Tuning a minibinder against a Leptotrichia PsbP domain protein

We begin with a 75-residue minibinder whose three helices sit against a PsbP C-terminal domain-containing protein from Leptotrichia. All the structures and binding effects here are computed, and none has been measured.

The target, possibly one domain of the protein, reads: MKKIGLGLFLMISMATFSAPNFVDVNRIRKDGYTIYQDIDSTFAFIQETREMKVAVTLYFSDEGSPKAVKDIFKKVAPSNLRLLGEMENSRAYIQKFYESSTGKYMYNIVAKREKVKGCYVTALLTVNGEVSEKKLSRITDIVITNVEQYLRK

The starting binder reads: DDDDDDYEEAVELVREIRDELDDADSILKSERLVALAFALLRLLRRRRLSRRSLRRFLRRRARRYRRAFRRLRRR

Predicted starting complex, target first:
């Protein structure tokens, strides 16, 4: 975990960046996340359990929107990610991918709410098997709720 | 309408260099590509750089990511 965050930080260490003041970094770490990216107007942290890997990315941009984030993600996603479907609920856009190189499924979750203007909350769930829509909706709600609590506004 | 054109140009340019990024895992690569797209969009709207200059920016950024990622993987 430290190696990924350190490598990303070293890649960008020629220009020092830190999370915006409204991001509760201490609480993120206390909840068991490892911070692995703090560059190029992004802040990313990851946690892996037995069941799934949850990679949260905060994108900071005056030029975007939640819809733009999910549209751009789909269009620029690495070629080994195959889009299987898109769905949404009241809280998020959700894009389902299959990663051919690993045989895993990935769900890109993009929160519809901009709790802090210009801060886009996303999560990428990696799982070994497909998740039902009902379970996915519950996971989405929990993840978005928890991540928004890390934004002190 | 101009905003839609700027989005499509940023996406197109990022897609041109997508395979030049080193073999980072899909999570990291996806985050970098989205971040690059927003960086390009900002440049398109604020600095009015030529397409050649935007490609040069992208390729320089992609090389930086590749070098840093190789150092991470050697550990």
């Amino acid at each position: 975990m430290k190696k990924i965050g350190l490598g990303l930080f070293l890649m960008i260490s020629m220009a020092t960046f830190s999370a915006p003041n409204f991001v509760d970094v201490n609480r993120i770490r206390k909840d068991g996340y490892t911070i692995y990216q703090d560059i190029d107007s992004t802040f990313a942290f990851i946690q892996e359990t037995r069941e799934m890997k949850v990679a949260v990315t905060l994108y900071f941009s005056d030029e975007g929107s939640p819809k733009a984030v999910k549209d751009i993600f789909k269009k620029v996603a690495p070629s080994n990610l195959r889009l299987l479907g898109e769905m949404e609920n009241s809280r998020a856009y959700i894009q389902k991918f299959y990663e051919s190189s690993t045989g895993k499924y990935m769900y890109n979750i993009v929160a519809k709410r901009e709790k802090v203007k210009g801060c886009y909350v996303t999560a990428l769930l990696t799982v070994n098997g497909e998740v039902s829509e009902k379970k996915l909706s519950r996971i989405t709600d929990i993840v978005i709720t928890n991540v928004e609590q890390y934004l002190r506004k | 309408d101009d905003d839609d054109d700027d989005y499509e140009e940023a996406v197109e340019l990022v897609r041109e260099i997508r395979d030049e990024l080193d073999d980072a895992d899909s999570i990291l690569k996806s985050e970098r590509l989205v971040a690059l797209a927003f960086a390009l969009l900002r440049l398109l709207r604020r600095r009015r750089l030529s397409r050649r200059s935007l490609r040069r920016f992208l390729r320089r950024r992609a090389r930086r990511y590749r070098r840093a990622f190789r150092r991470l993987r050697r550990r």

The binder's second helix makes most of the contacts. Its I27 rests on the target's sheet, L33, V34 and F38 meet a largely hydrophobic surface around the target's helix, and R45 and R46 pair with an acidic target loop at D62 and E63. The first helix runs alongside the target's I72, K75 and V76, while the third reaches the target's I39 and D40. This design is our first lead, and each candidate makes its replacements in the current lead.

With A68Q, the binder is predicted to grip the target better. The alanine, in the third helix, has no lasting contact, whereas glutamine reaches the target's I39, as the binder's R32 now does too. Covering that exposed hydrophobic side chain plausibly helps, and Q68 is carried forward.

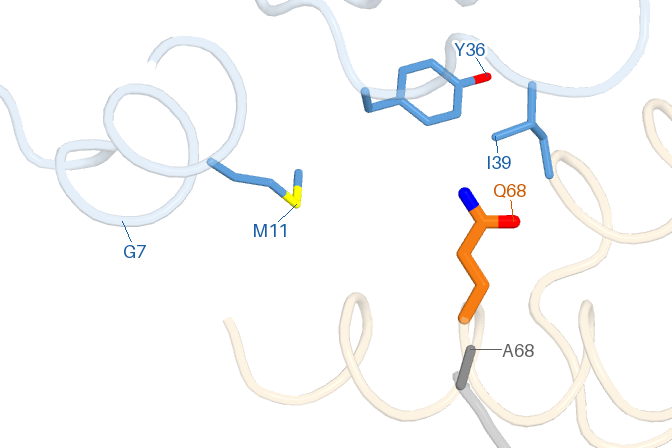
A68Q near the target's Y36 and I39, with the old side chain gray, the new one orange and target residues blue. In every panel, a dashed line is a polar contact in that particular model; the text goes by what most predictions agree on, which may be fewer bonds.

R32L, in the second helix, probably leaves binding about as tight. Arginine hydrogen-bonds to the target's Q37 and lies against both Q37 and I39; leucine keeps only I39. The Q37 contact seems to add little in this setting, and the current lead stands.

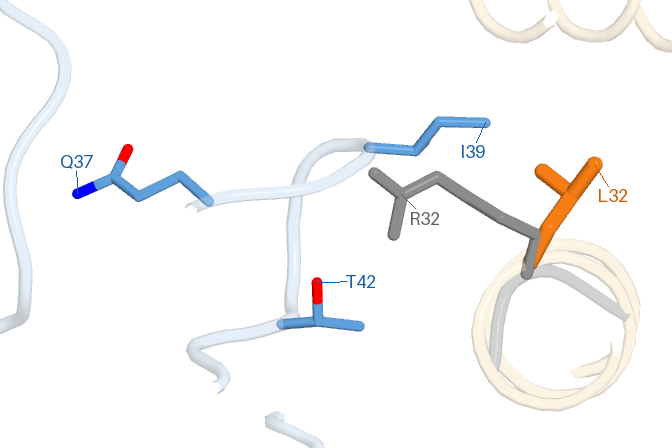
R32L with the target's Q37, I39 and T42.

Next come S26Y and L41K, both in the second helix, and the predicted verdict is a large loss. The serine hydrogen-bonds to the target's N80 and E99, and the leucine touches its E63. After the change, the binder cannot be placed reliably. Tyrosine may be too bulky for the serine's niche, but we cannot separate its effect from the lysine's. Neither is kept.

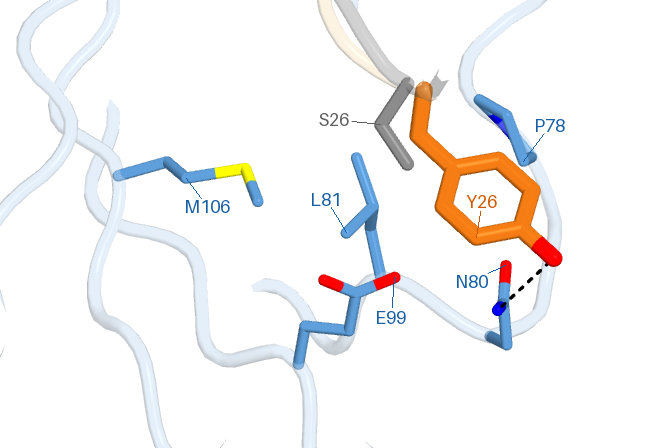
S26Y among the target's P78, N80, L81, E99 and M106.

Now we pair Y7E in the first helix with Y65M in the third, and the result is a tighter predicted binder. Glutamate keeps the tyrosine's contact with the target's I72 but comes near the like charge of D71, and methionine gives up the target's I39. Neither sounds helpful. The gain may lie elsewhere, since the binder's F38 now meets the target's A68 and its R45 hydrogen-bonds to the backbone of E63. Both replacements enter the current lead, with the credit unassigned.

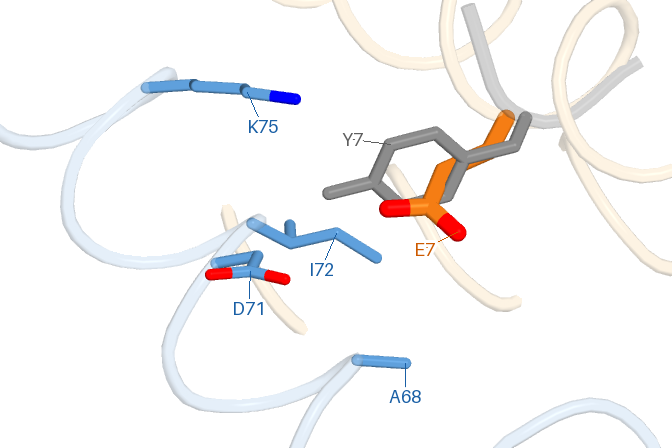
Y7E beside the target's A68, D71, I72 and K75.

With R32N and L33V, the modelled grip is far worse. In the current lead, R32 now forms a salt bridge with the target's D40 and hydrogen-bonds to T42 and the backbone of I39. Short, neutral asparagine bonds only to the target's Q37. Next door, valine keeps the leucine's contact with the target's V76 but loses P78. Either shortening could be costly, and we keep neither.

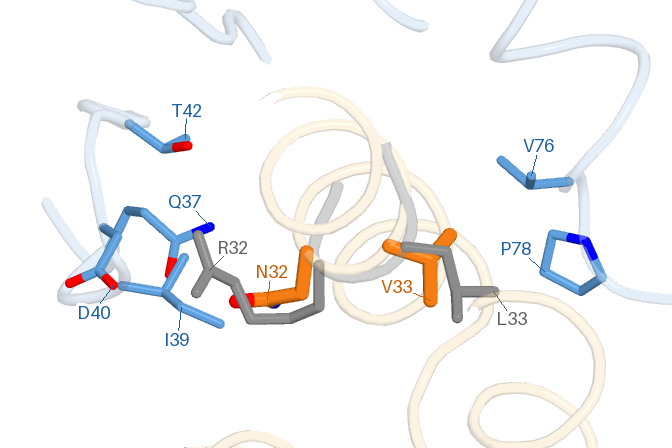
R32N and L33V with the target's Q37, I39, D40, T42, V76 and P78.

I27L with L33R probably leaves the binder holding far less tightly. The isoleucine nestles against the target's K53, A55 and L124, and the leucine covers its V76 and P78. The candidate has no dependable pose, so we have no new contacts to read. A charge on that hydrophobic patch is one suspect, and the altered branching at 27 is another. The lead is unchanged.

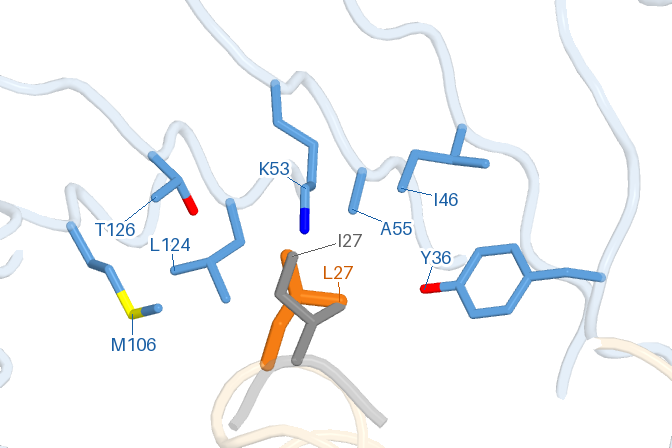
I27L facing the target's K53, A55, M106 and L124.

For L33E with R61M, the computed verdict is a large loss. The binder adopts a different pose. Glutamate pairs with the target's K75 in place of covering V76 and P78, while methionine, in the third helix, abandons the arginine's salt bridge to the target's D40 and lands on Y59 and I72. The new contacts apparently cannot make up for the old arrangement, and we set the pair aside.

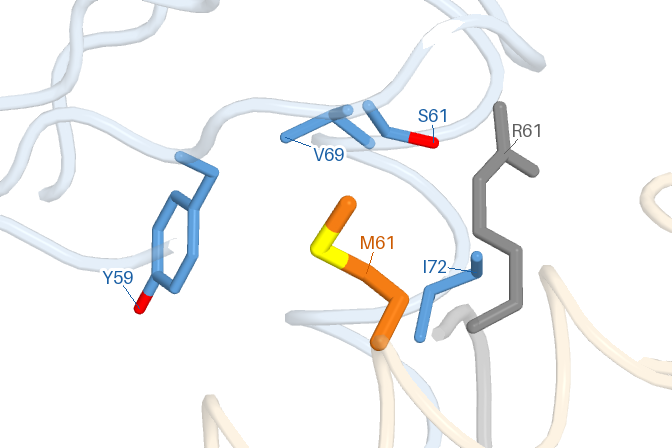
R61M near the target's Y59, S61, V69 and I72, with the old binder laid onto the new pose.

The next candidate carries E31Q, in the second helix, and is predicted to bind about as tightly as the current lead. Glutamate touches the target's Q37 and T57 and hydrogen-bonds to T42. Glutamine, similar in size but uncharged, retains only T57. The contacts don't explain why that costs so little. E31 stays.

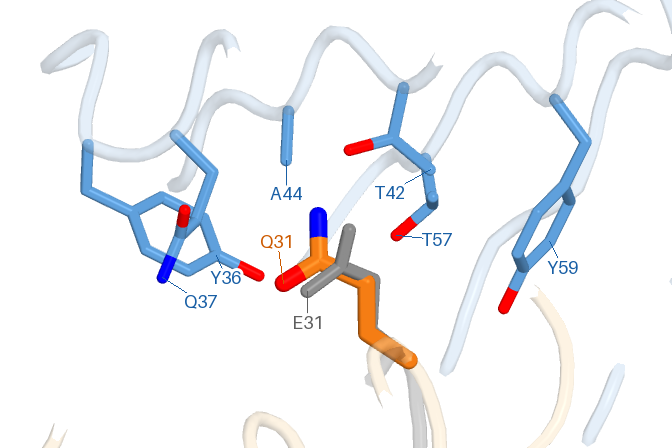
E31Q with the target's Y36, Q37, T42 and T57.

With L72W, the binder is expected to grip better. This third-helix leucine makes no consistent contact, but tryptophan reaches the target's Y36. A broad aromatic ring is a natural partner for tyrosine, and that likely outweighs the binder's R32 slipping off the target's I39. W72 joins the current lead.

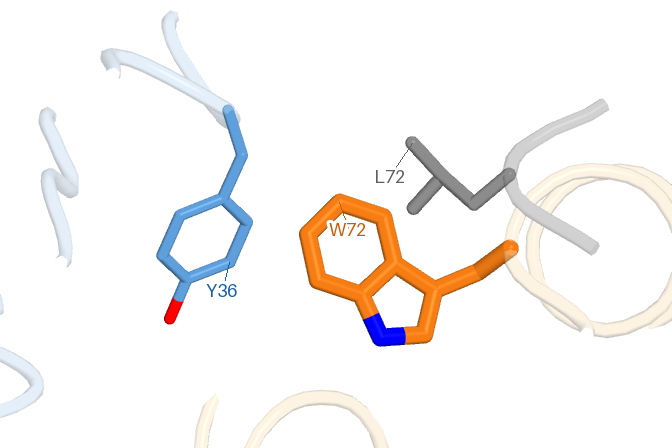
L72W beside the target's Y36.

L28I, in the second helix, probably loosens binding. Both side chains touch the target's Y36, so look at the neighbours. The binder's E31 shifts from the target's Q37 and T42 toward Y36 and T57, and its S26 loses the target's M106. Branching closer to the backbone may disturb how this helix seats. We keep leucine.

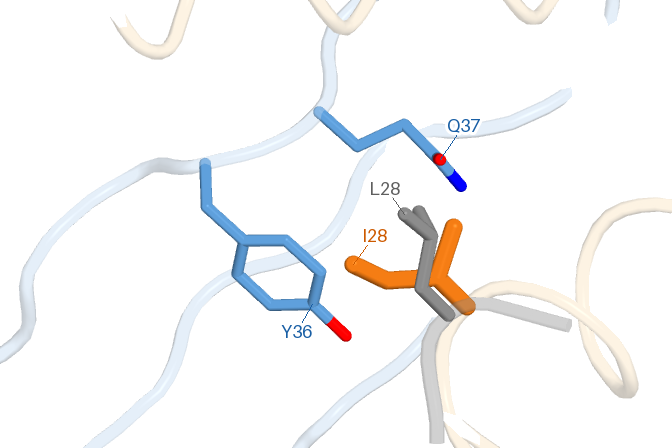
L28I with the target's Y36 and Q37.

For A37V, also in the second helix, the predicted verdict is neutral. Alanine only grazes the target's I72; valine settles against it, as does the binder's V34. Meanwhile the binder's E8 loses its salt bridge to the target's K75, and its R42 and R45 no longer lie against the target's E63. The changes may simply cancel, and alanine remains.

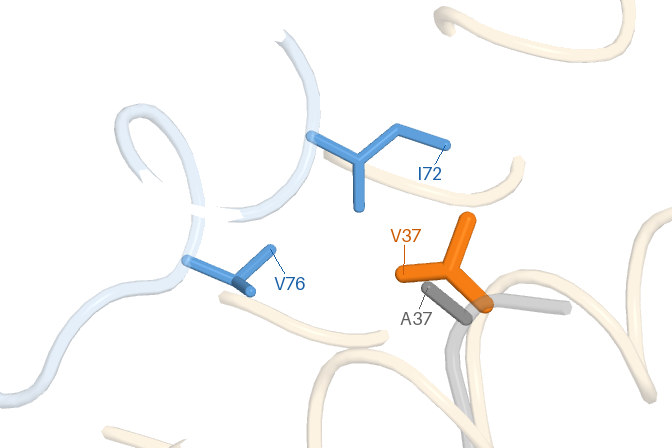
A37V near the target's I72 and V76.

Now we combine E31Q and R32L, and get a far looser predicted binder. Glutamine trades hydrogen bonds with the target's Q37 and T42 for bonding to T57. Leucine finds no stable partner, whereas arginine holds the target's Q37, D40 and T42. Each replacement was tolerated in an earlier lead, so either their combination or the changed background matters. The pair is dropped.

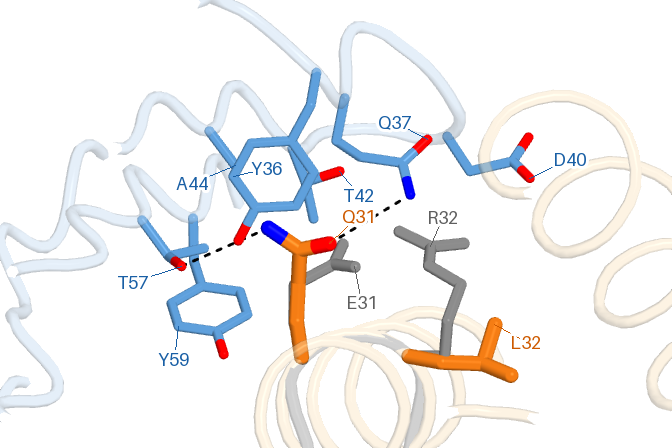
E31Q and R32L with the target's Q37, D40, T42 and T57.

With E31Q alone in the current lead, the computed grip is worse. Glutamine again moves from the target's Q37 and T42, settling on Y36 and T57, and the binder's E8 loses the target's K75. Glutamate in this lead also hydrogen-bonds to Q37, which it did not when the replacement was neutral, so there may now be more to lose. It stays.

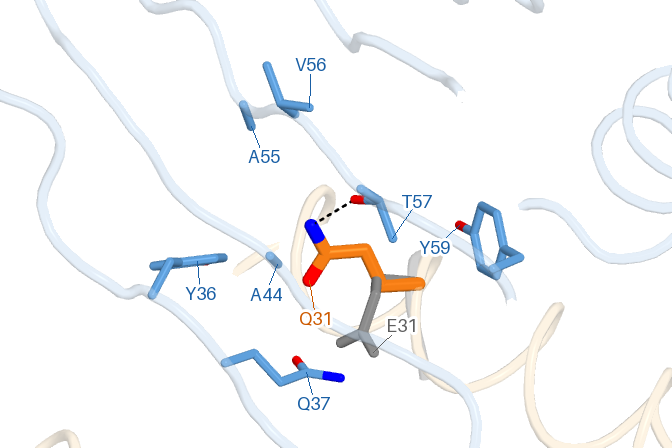
E31Q alongside the target's Y36, Q37 and T57.

F38L probably leaves binding just as tight. In the second helix, phenylalanine covers the target's S61, G64, V69 and I72. Leucine lets go of S61 and G64, keeps V69 and I72, and adds Y59. Hydrophobic bulk seems to matter here more than the ring itself, but with no gain, F38 is retained.

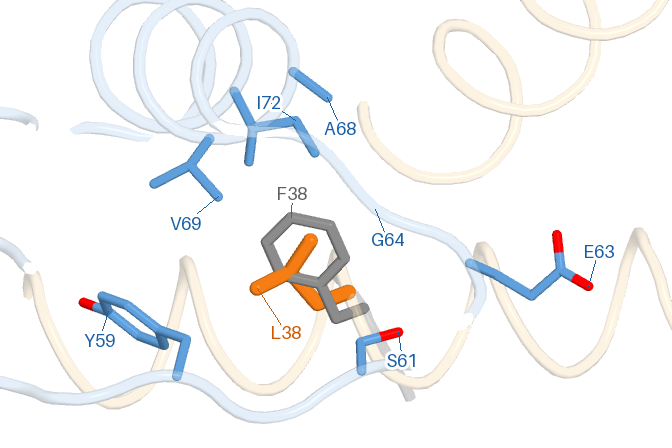
F38L among the target's Y59, S61, G64, V69 and I72.

For R61T, the modelled verdict is a loss. Threonine has neither the length nor the charge to keep the arginine's salt bridge with the target's D40, and the binder's L28 also leaves the target's Y36. This suggests the bridge helps hold the third helix in place, so arginine stays.

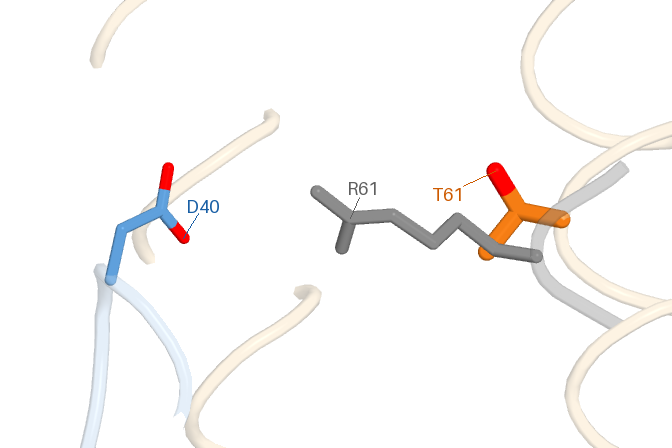
R61T opposite the target's D40.

We return to R32L on its own, and the candidate is predicted to bind far more loosely than the current lead. The arginine's contacts with the target's Q37, D40 and T42 all disappear, and the binder's M65 and Q68 reaching the target's I39 does not compensate. So this replacement alone can produce a loss of the kind we saw alongside E31Q. When it was neutral, R32 had no salt bridge to D40, which likely explains the difference. We keep R32.

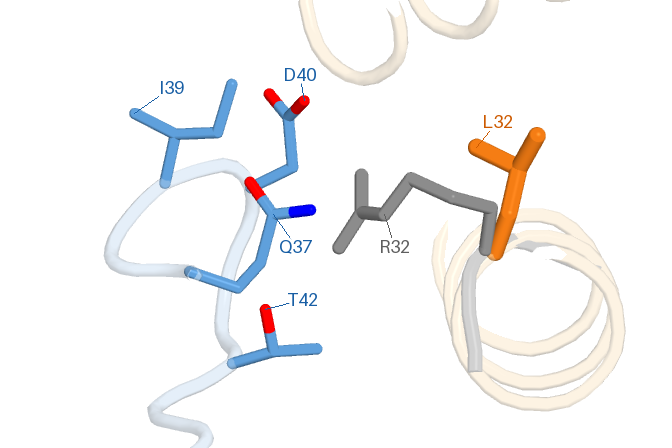
R32L with the target's Q37, I39, D40 and T42.

With S30T, in the second helix, the predicted grip is worse. Threonine keeps the serine's contact with the target's F73 and adds A77, but the binder's I27 comes away from the target's K53 and A55, and its S26 from M106. The extra methyl group may wedge this end of the helix off the sheet. Serine remains.

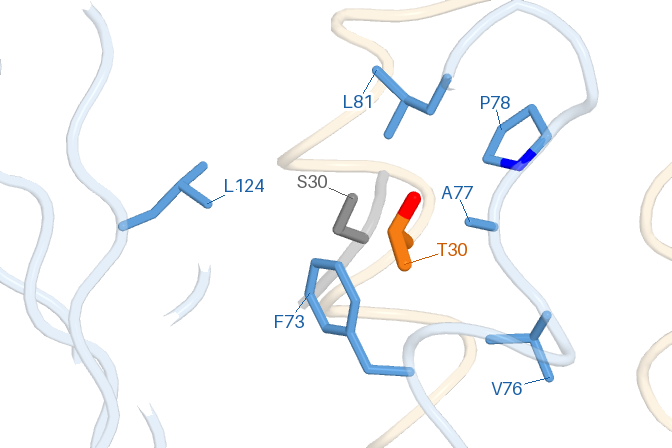
S30T near the target's F73, V76, A77 and P78.

The best design overall, then, carries Y7E, Y65M, A68Q and L72W. It is predicted to bind far better than the start, with a confidently modelled interface.

Its sequence is: DDDDDDEEEAVELVREIRDELDDADSILKSERLVALAFALLRLLRRRRLSRRSLRRFLRRRARRMRRQFRRWRRR

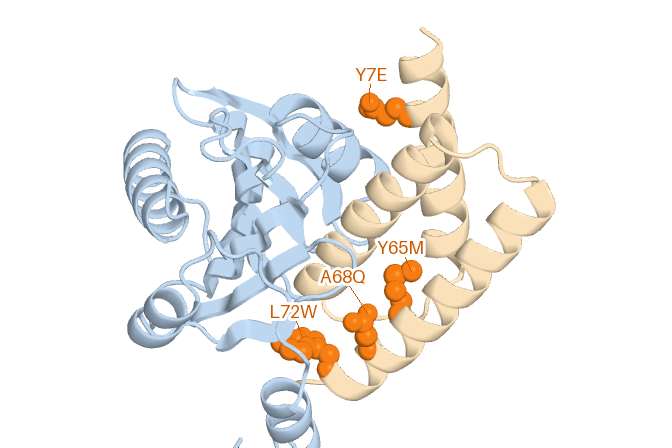
The final complex, with the target pale blue, the binder pale orange and the side chains that differ from the start as orange spheres.

So what does this target want? The predictions favor a closely seated second helix, with small serine at binder position 30, leucine at 28 against the target's Y36, and a sizeable hydrophobic side chain at 38 over the target's V69 and I72. They also support keeping S26 bonded to the target's N80 and E99, I27 on its sheet and L33 on its V76, although those positions were only changed in pairs.

Around that core, they favor arginines at binder positions 32 and 61 for the target's D40, glutamate at 31 for its Q37 and T42, and tryptophan at 72 for its Y36. Glutamine at 68 helped when introduced, though its contact does not persist in the final model. The binder's R45 and R46 pair with the target's D62 and E63, and its first helix holds K75 and V76, but those binder residues went untested.

The predictions argue against extra branching at binder positions 28 and 30, against removing the positive charges facing the target's D40 and, less certainly, against bulk at 26 or charge at 33. They also caution that a replacement tolerated in one lead can be costly in a later one.